# Fitting a nanobody to a helix and loop surface of a STAS domain

This site on a STAS domain-containing protein from Cellulomonas poses a mixed chemical problem. Helical leucines and nearby valines form a greasy patch bordered by charges of both signs, while a neighbouring glycine-rich loop offers mostly backbone. A binder must cover the hydrocarbon without leaving buried polar groups unpartnered.

Target sequence: MPRPRTPAPRPDQHLPAAPTTWSSSAGSVILRPGDRPRLEAAGEVDAALVDPAVIAAVAAASPLGADVDLSRVTFLDARGLRLVLTALDGPGDGGRVLGVVPPAVRTVADAVEVPLTTAAAPAER

Starting nanobody: EVQLVESGGGLVQTGDSLRLSCAASGSSISGSSMAWFRQAPGKQRELVARVLYDGWANYADFAKVRFTISRDTAKQTVYLQMSSLRPEDTAVYYCAVFQNNPRYWGQGTQVTVSS

All structures and outcomes here are a model's predictions, plausible but untested by experiment. Numbering is sequential along each chain and follows no antibody scheme. Each trial was made on, and compared with, the best design so far, called the template.

## Trial 1: S30→F

With S30→F in CDR1, predicted affinity stayed about level. The serine had hydrogen-bonded to target E113, and the phenylalanine rested against that same residue, apparently an even exchange. The starting design remained the template.

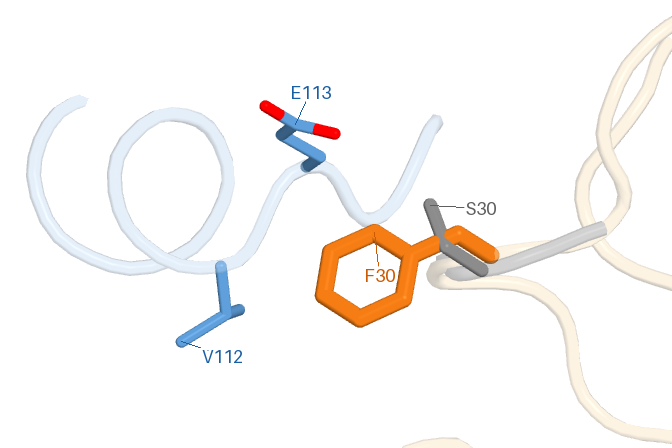
S30→F beside target V112 and E113, with the old side chain gray, the new one orange and target residues blue. Dashes in these pictures mark polar contacts in a single prediction; the text follows the consensus of the predictions, so the two can differ.

## Trial 2: L52→A

Computed binding went down sharply with L52→A in CDR2. The leucine had lain against target R82 and L85 on a helix, and the variant could not be placed reliably. A lone methyl group was probably too short to cover that surface.

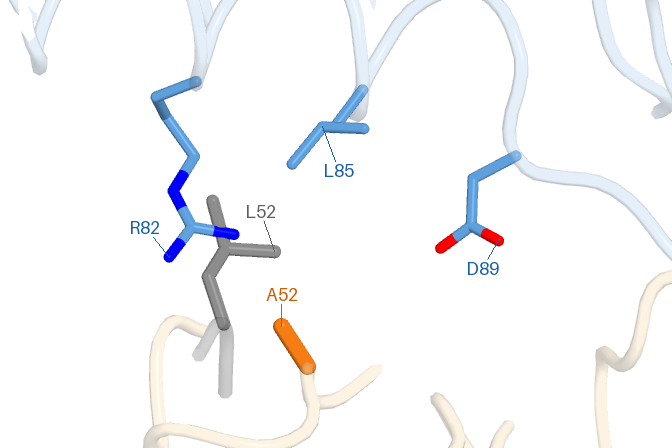
L52→A with target R82, L85 and D89.

## Trial 3: G31→L and R103→H

The pairing of G31→L in CDR1 and R103→H in CDR3 scored far below the template, with no dependable binding position. G31 had grazed target V112 through P115, and R103 had hydrogen-bonded to the backbone of target L88 and G92. Leucine may have crowded the first site, or histidine fallen short of the second.

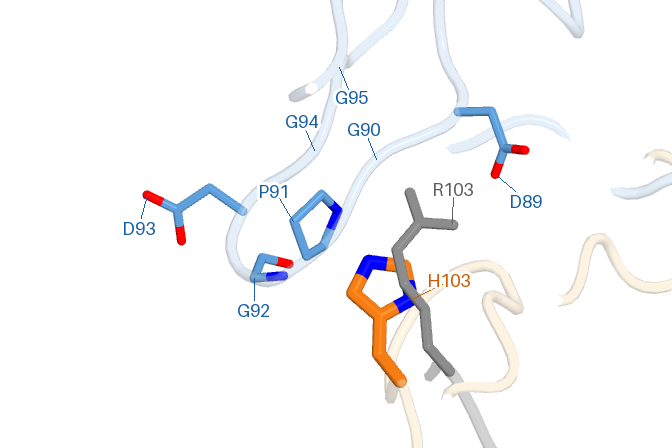
R103→H beside the target loop from D89 to G95.

## Trial 4: S30→A, W56→P and N101→D

Predicted affinity was much lower after S30→A, W56→P and N101→D, one change in each CDR. S30 had bonded to target E113, W56 had covered target I55 and R82, and N101 had skimmed target D93 and G95. The new contacts were uncertain. Replacing a broad ring with backbone-constraining proline is one plausible cause, and bringing an acid near target D93 is another.

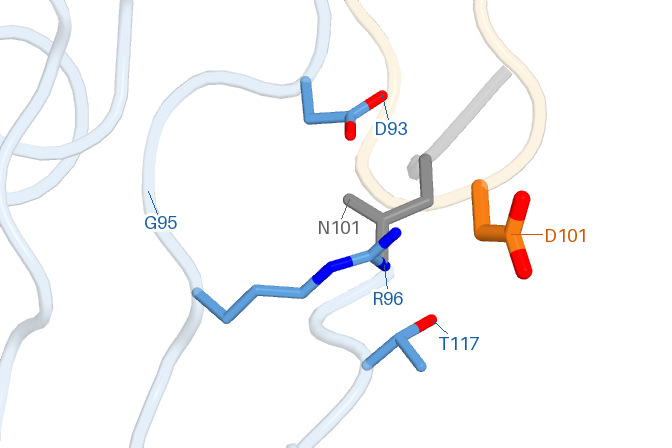
N101→D with target D93, G95, R96 and T117.

## Trial 5: S30→R, Y53→F and N101→R

Computed binding went up with S30→R in CDR1, Y53→F in CDR2 and N101→R in CDR3, and all three entered the template. R30 lay along target E113 and replaced serine's hydrogen bond with a salt bridge. F53 kept tyrosine's contacts with target L81, L85, V112 and V114 and added A78, so shedding the hydroxyl may have suited this nonpolar patch. R101 settled against the acidic target D93, which asparagine had only brushed.

Elsewhere, binder Q99 met target P115 and binder P102 met target P91, while binder R50 lost its hydrogen bond to the backbone of target T86. The gain could not be assigned to any one change.

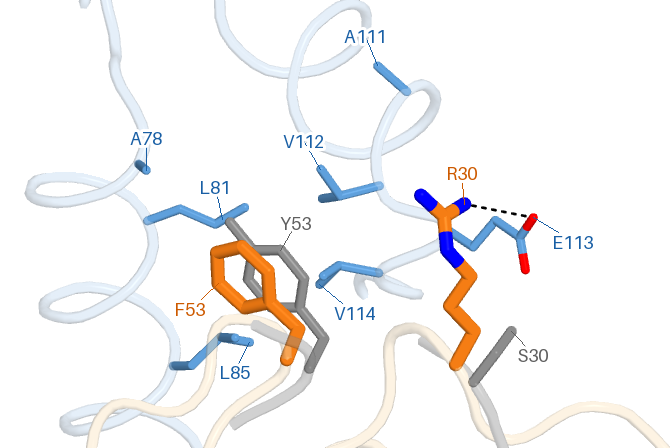
Y53→F and S30→R with target A78, L81, L85, V112, E113 and V114.

## Trial 6: D54→G

D54→G in CDR2 scored far below the new template. The aspartate had formed a salt bridge with target R82, and without it no convincing complex emerged. That charge pair likely helped position CDR2, although glycine may also have loosened the loop.

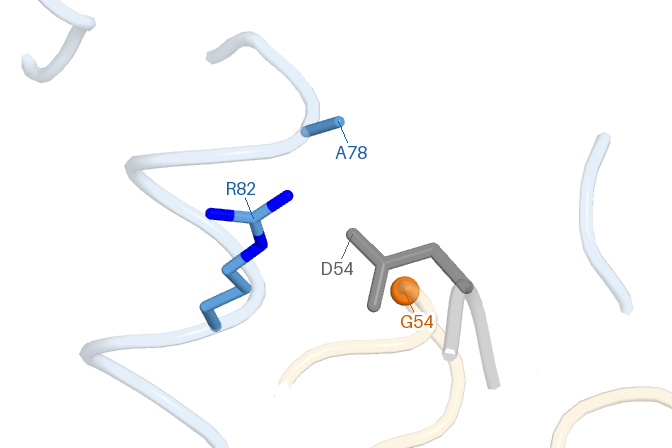
D54→G laid onto the template's pose, near target A78 and R82.

## Trial 7: G31→D

The CDR1 change G31→D left predicted affinity far lower. Glycine had sat at the fringe of target V112 through P115, whereas the variant's placement was unresolved. There may be little room for a side chain here, and an acid could also be repelled by target E113.

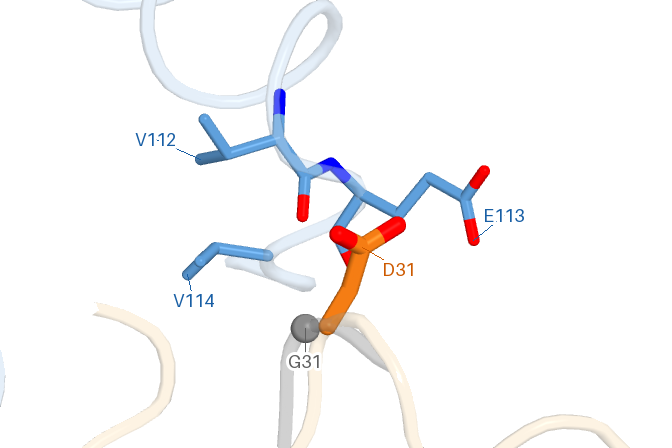
G31→D laid onto the template's pose, beside target V112, E113 and V114.

## Trial 8: R101→M and R103→K

Together, R101→M and R103→K in CDR3 made predicted affinity much higher, and both were carried forward. Where R101 had leaned on target D93, M101 lay against target G95 and R96. R103 no longer held a steady contact in the template, but K103 nestled against target G90 and hydrogen-bonded to the backbone of G90, G92 and G94. Lysine's compact ammonium group plausibly suits a loop lined with carbonyl oxygens, though neither change was tested alone.

Binder R50 regained its bond to target T86, and binder N100 traded a hydrogen bond to target T117 for one to the backbone of P115. Binder W105 took over from P102 against target P91.

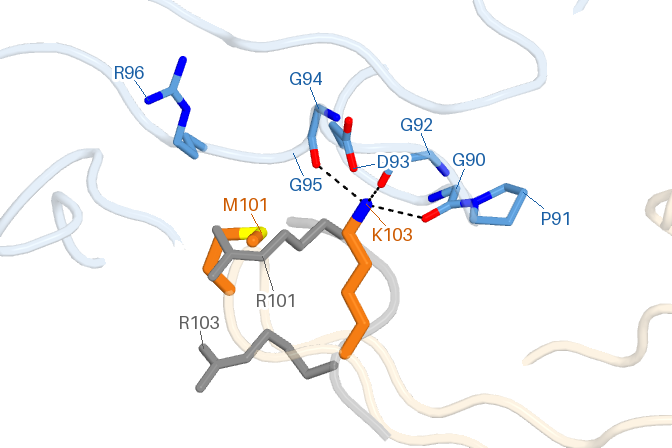
R101→M and R103→K along target G90 to R96, with the old binder laid onto the new pose.

## Trial 9: S33→I, D54→L and N100→T

Computed binding went down steeply with S33→I, D54→L and N100→T, spread over the three CDRs. S33 had hydrogen-bonded to target D89, D54 had paired with target R82, and N100 had bonded to the backbone of target P115. No trustworthy arrangement was found, perhaps because isoleucine and leucine cannot partner those charged groups.

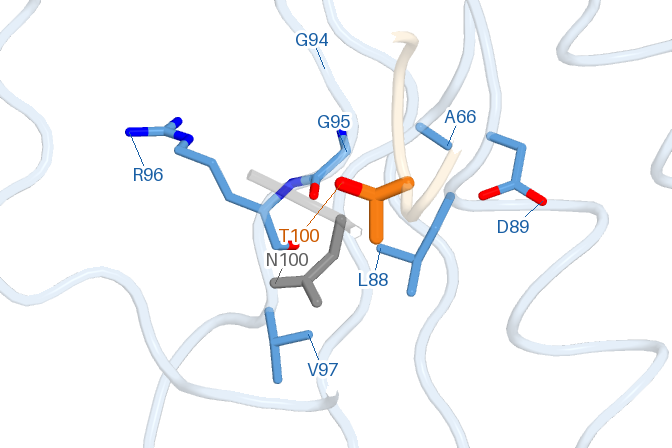
N100→T laid onto the template's pose, near target L88, D89 and G94 to V97.

## Trial 10: L52→P and F98→I

A variant carrying L52→P in CDR2 and F98→I in CDR3 scored far below the template. L52 had touched target R82 and L85, and F98 had spread over target D89 and G90. The replacements could not be located with confidence. Proline may have distorted CDR2, and isoleucine lacks a flat face to lay against the target's loop.

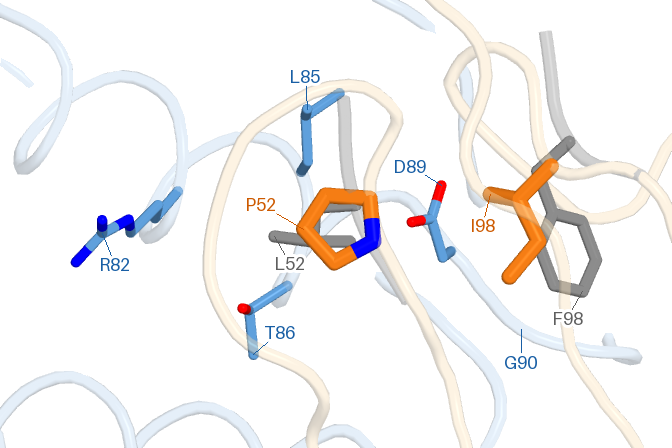
L52→P and F98→I laid onto the template's pose, with target R82, L85, T86, D89 and G90.

## Trial 11: R50→Y, L52→F and F53→E

Predicted affinity was far lower with R50→Y, L52→F and F53→E in CDR2, and the nanobody sat differently on the target. Y50 touched target V112 instead of bonding to T86. F52 extended over target A78 and L81 as well as R82 and L85, while E53 left the nonpolar patch for a salt bridge with target R79. The cost of burying a carboxylate may have driven the shift, and the new contacts evidently did not compensate.

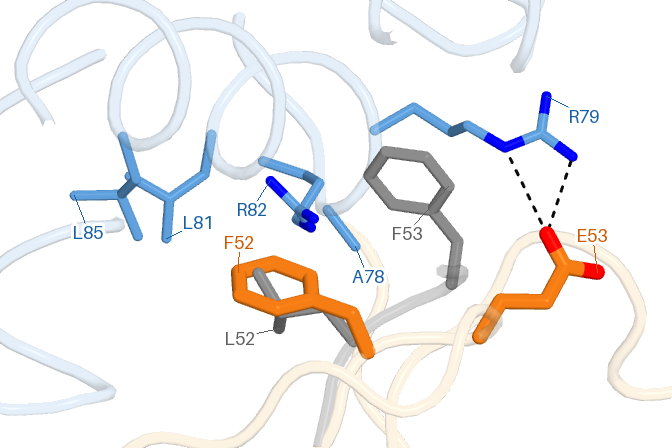
L52→F and F53→E with target A78, R79, L81, R82 and L85, the old binder laid onto the new pose.

## Trial 12: R30→Q, F53→Y and D54→K

Combining R30→Q in CDR1 with F53→Y and D54→K in CDR2 sent computed binding far down and left the complex ill-defined. The changes removed the salt-bridge partners of target E113 and R82 and restored a hydroxyl to the ring that had covered the nonpolar patch. The starting design had accommodated tyrosine, so repulsion between binder K54 and target R82 seems a likelier culprit.

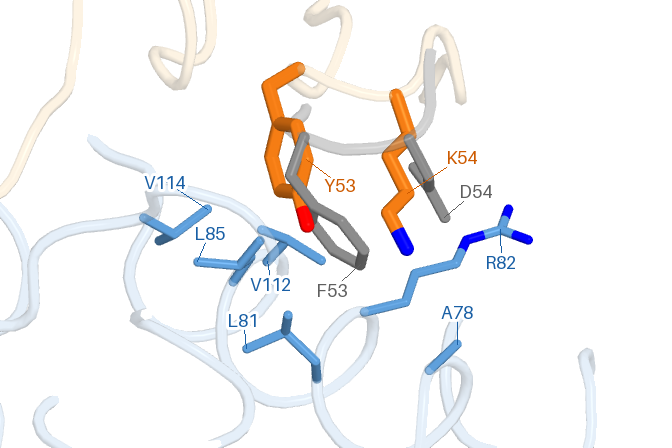
F53→Y and D54→K with target A78, L81, R82, L85, V112 and V114.

## Trial 13: A57→T

A57→T in CDR2 scored above the template and was kept. Neither residue made lasting contact with the target. Binder R50 gained packing against target T86, while binder N100 lost its bond to target P115 and binder M101 drew away from target G95. These contacts do not explain the gain, which may reflect an indirect effect on CDR2's shape.

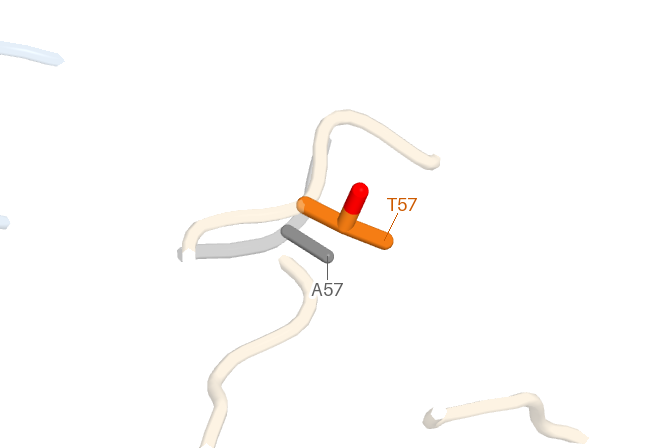
A57→T, with no target residue close enough to be drawn.

## Trial 14: R30→Y, G31→H and D54→E

Much lower predicted affinity followed R30→Y and G31→H in CDR1 with D54→E in CDR2. R30 and D54 had formed salt bridges with target E113 and R82, and G31 had skirted target V112 to V114. The variant had no clear footing. Histidine may have been too bulky, and glutamate, though still acidic, may have been too long.

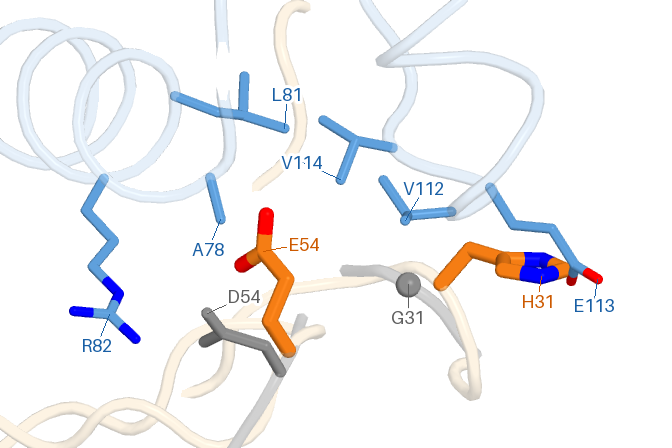
D54→E and G31→H laid onto the template's pose, with target A78, L81, R82 and V112 to V114.

## Trial 15: R50→H and D54→E

With R50→H and D54→E in CDR2, computed binding went down heavily, and no reliable geometry emerged. Histidine probably could not match arginine's reach to the backbone of target T86, and glutamate may have misplaced the charge facing target R82. D54→E was never tried alone, so its share remained uncertain.

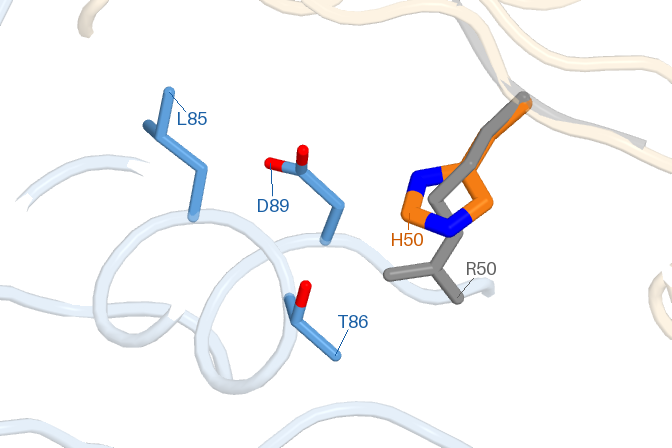
R50→H laid onto the template's pose, near target L85, T86 and D89.

## Trial 16: R30→Y, L52→M and F53→N

The design with R30→Y in CDR1 and L52→M and F53→N in CDR2 scored far below the template. R30 had paired with target E113, L52 had rested on target R82, and F53 had covered the patch around target L81 and L85. The new interface was indeterminate, but small, polar asparagine would be expected to cover that patch poorly.

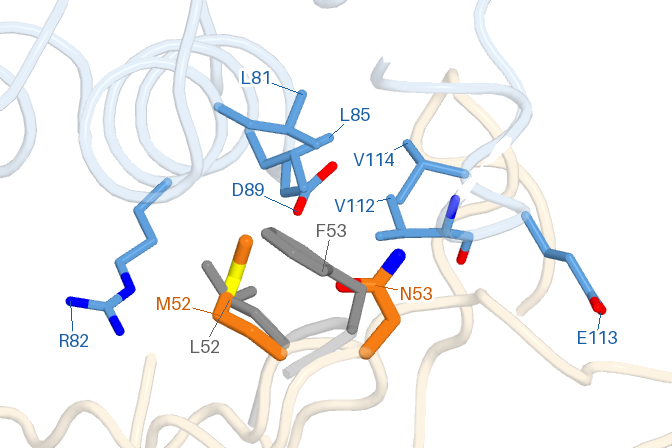
F53→N and L52→M laid onto the template's pose, with target L81, R82, L85, D89 and V112 to V114.

## Trial 17: G31→H, F53→T and Q99→W

Predicted affinity came out far lower for G31→H, F53→T and Q99→W, one in each CDR, and the binding position was in doubt. Large rings replaced G31, beside target V112 to V114, and Q99, against target P115, while the ring over the nonpolar patch gave way to a short side chain. Both crowding and lost coverage could have contributed.

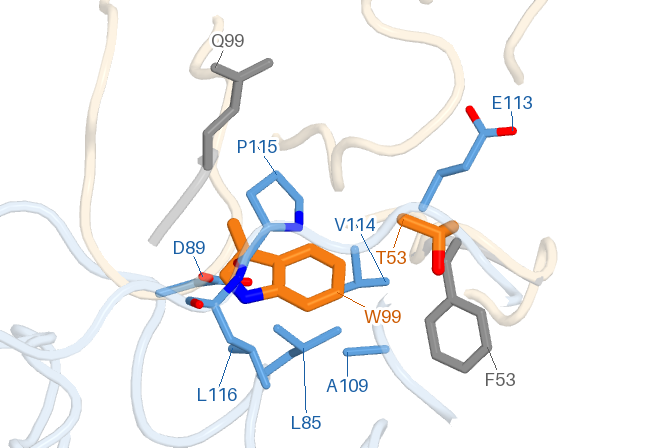
F53→T and Q99→W laid onto the template's pose, with target L85, D89 and E113 to L116.

## The resulting design: S30→R, Y53→F, A57→T, N101→M and R103→K

The best design came from trial 13 and included the changes retained from trials 5 and 8. Its predicted affinity was far higher than that of the starting nanobody, and its interface was modelled with confidence.

Final sequence: EVQLVESGGGLVQTGDSLRLSCAASGSSIRGSSMAWFRQAPGKQRELVARVLFDGWTNYADFAKVRFTISRDTAKQTVYLQMSSLRPEDTAVYYCAVFQNMPKYWGQGTQVTVSS

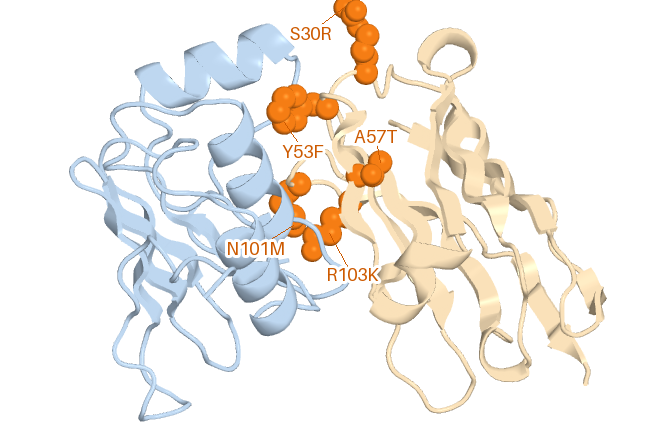
The whole final complex, with the target pale blue, the binder pale orange and side chains that differ from the start as orange spheres.

## What this target wants from a binder

The predictions favor a hydrophobic centre in CDR2, with F53 over target A78, L81, L85, V112 and V114, L52 against target R82, and W56 across target I55 and R82. Around it they favor complementary polar groups, with D54 facing target R82, S33 facing target D89 and R50 reaching target T86. R30 paired with target E113, though position 30 also tolerated phenylalanine.

Along the target's loops, the favored combination was K103 bonding to the backbone of target G90, G92 and G94, with M101 against target R96. Binder F98 covered target D89 and G90, and binder Q99 and N100 followed target P115 to T117. From the framework, F37 and W105 met target P91, and Q44 met target L64. Threonine was preferred at binder position 57 despite making no steady contact.

Single changes argue most directly against trimming binder L52, removing the acid at 54 or putting one at 31, where every replacement for glycine fared poorly. Combined changes also caution, less certainly, against proline in CDR2, a small polar or charged residue at 53, and even glutamate in place of D54.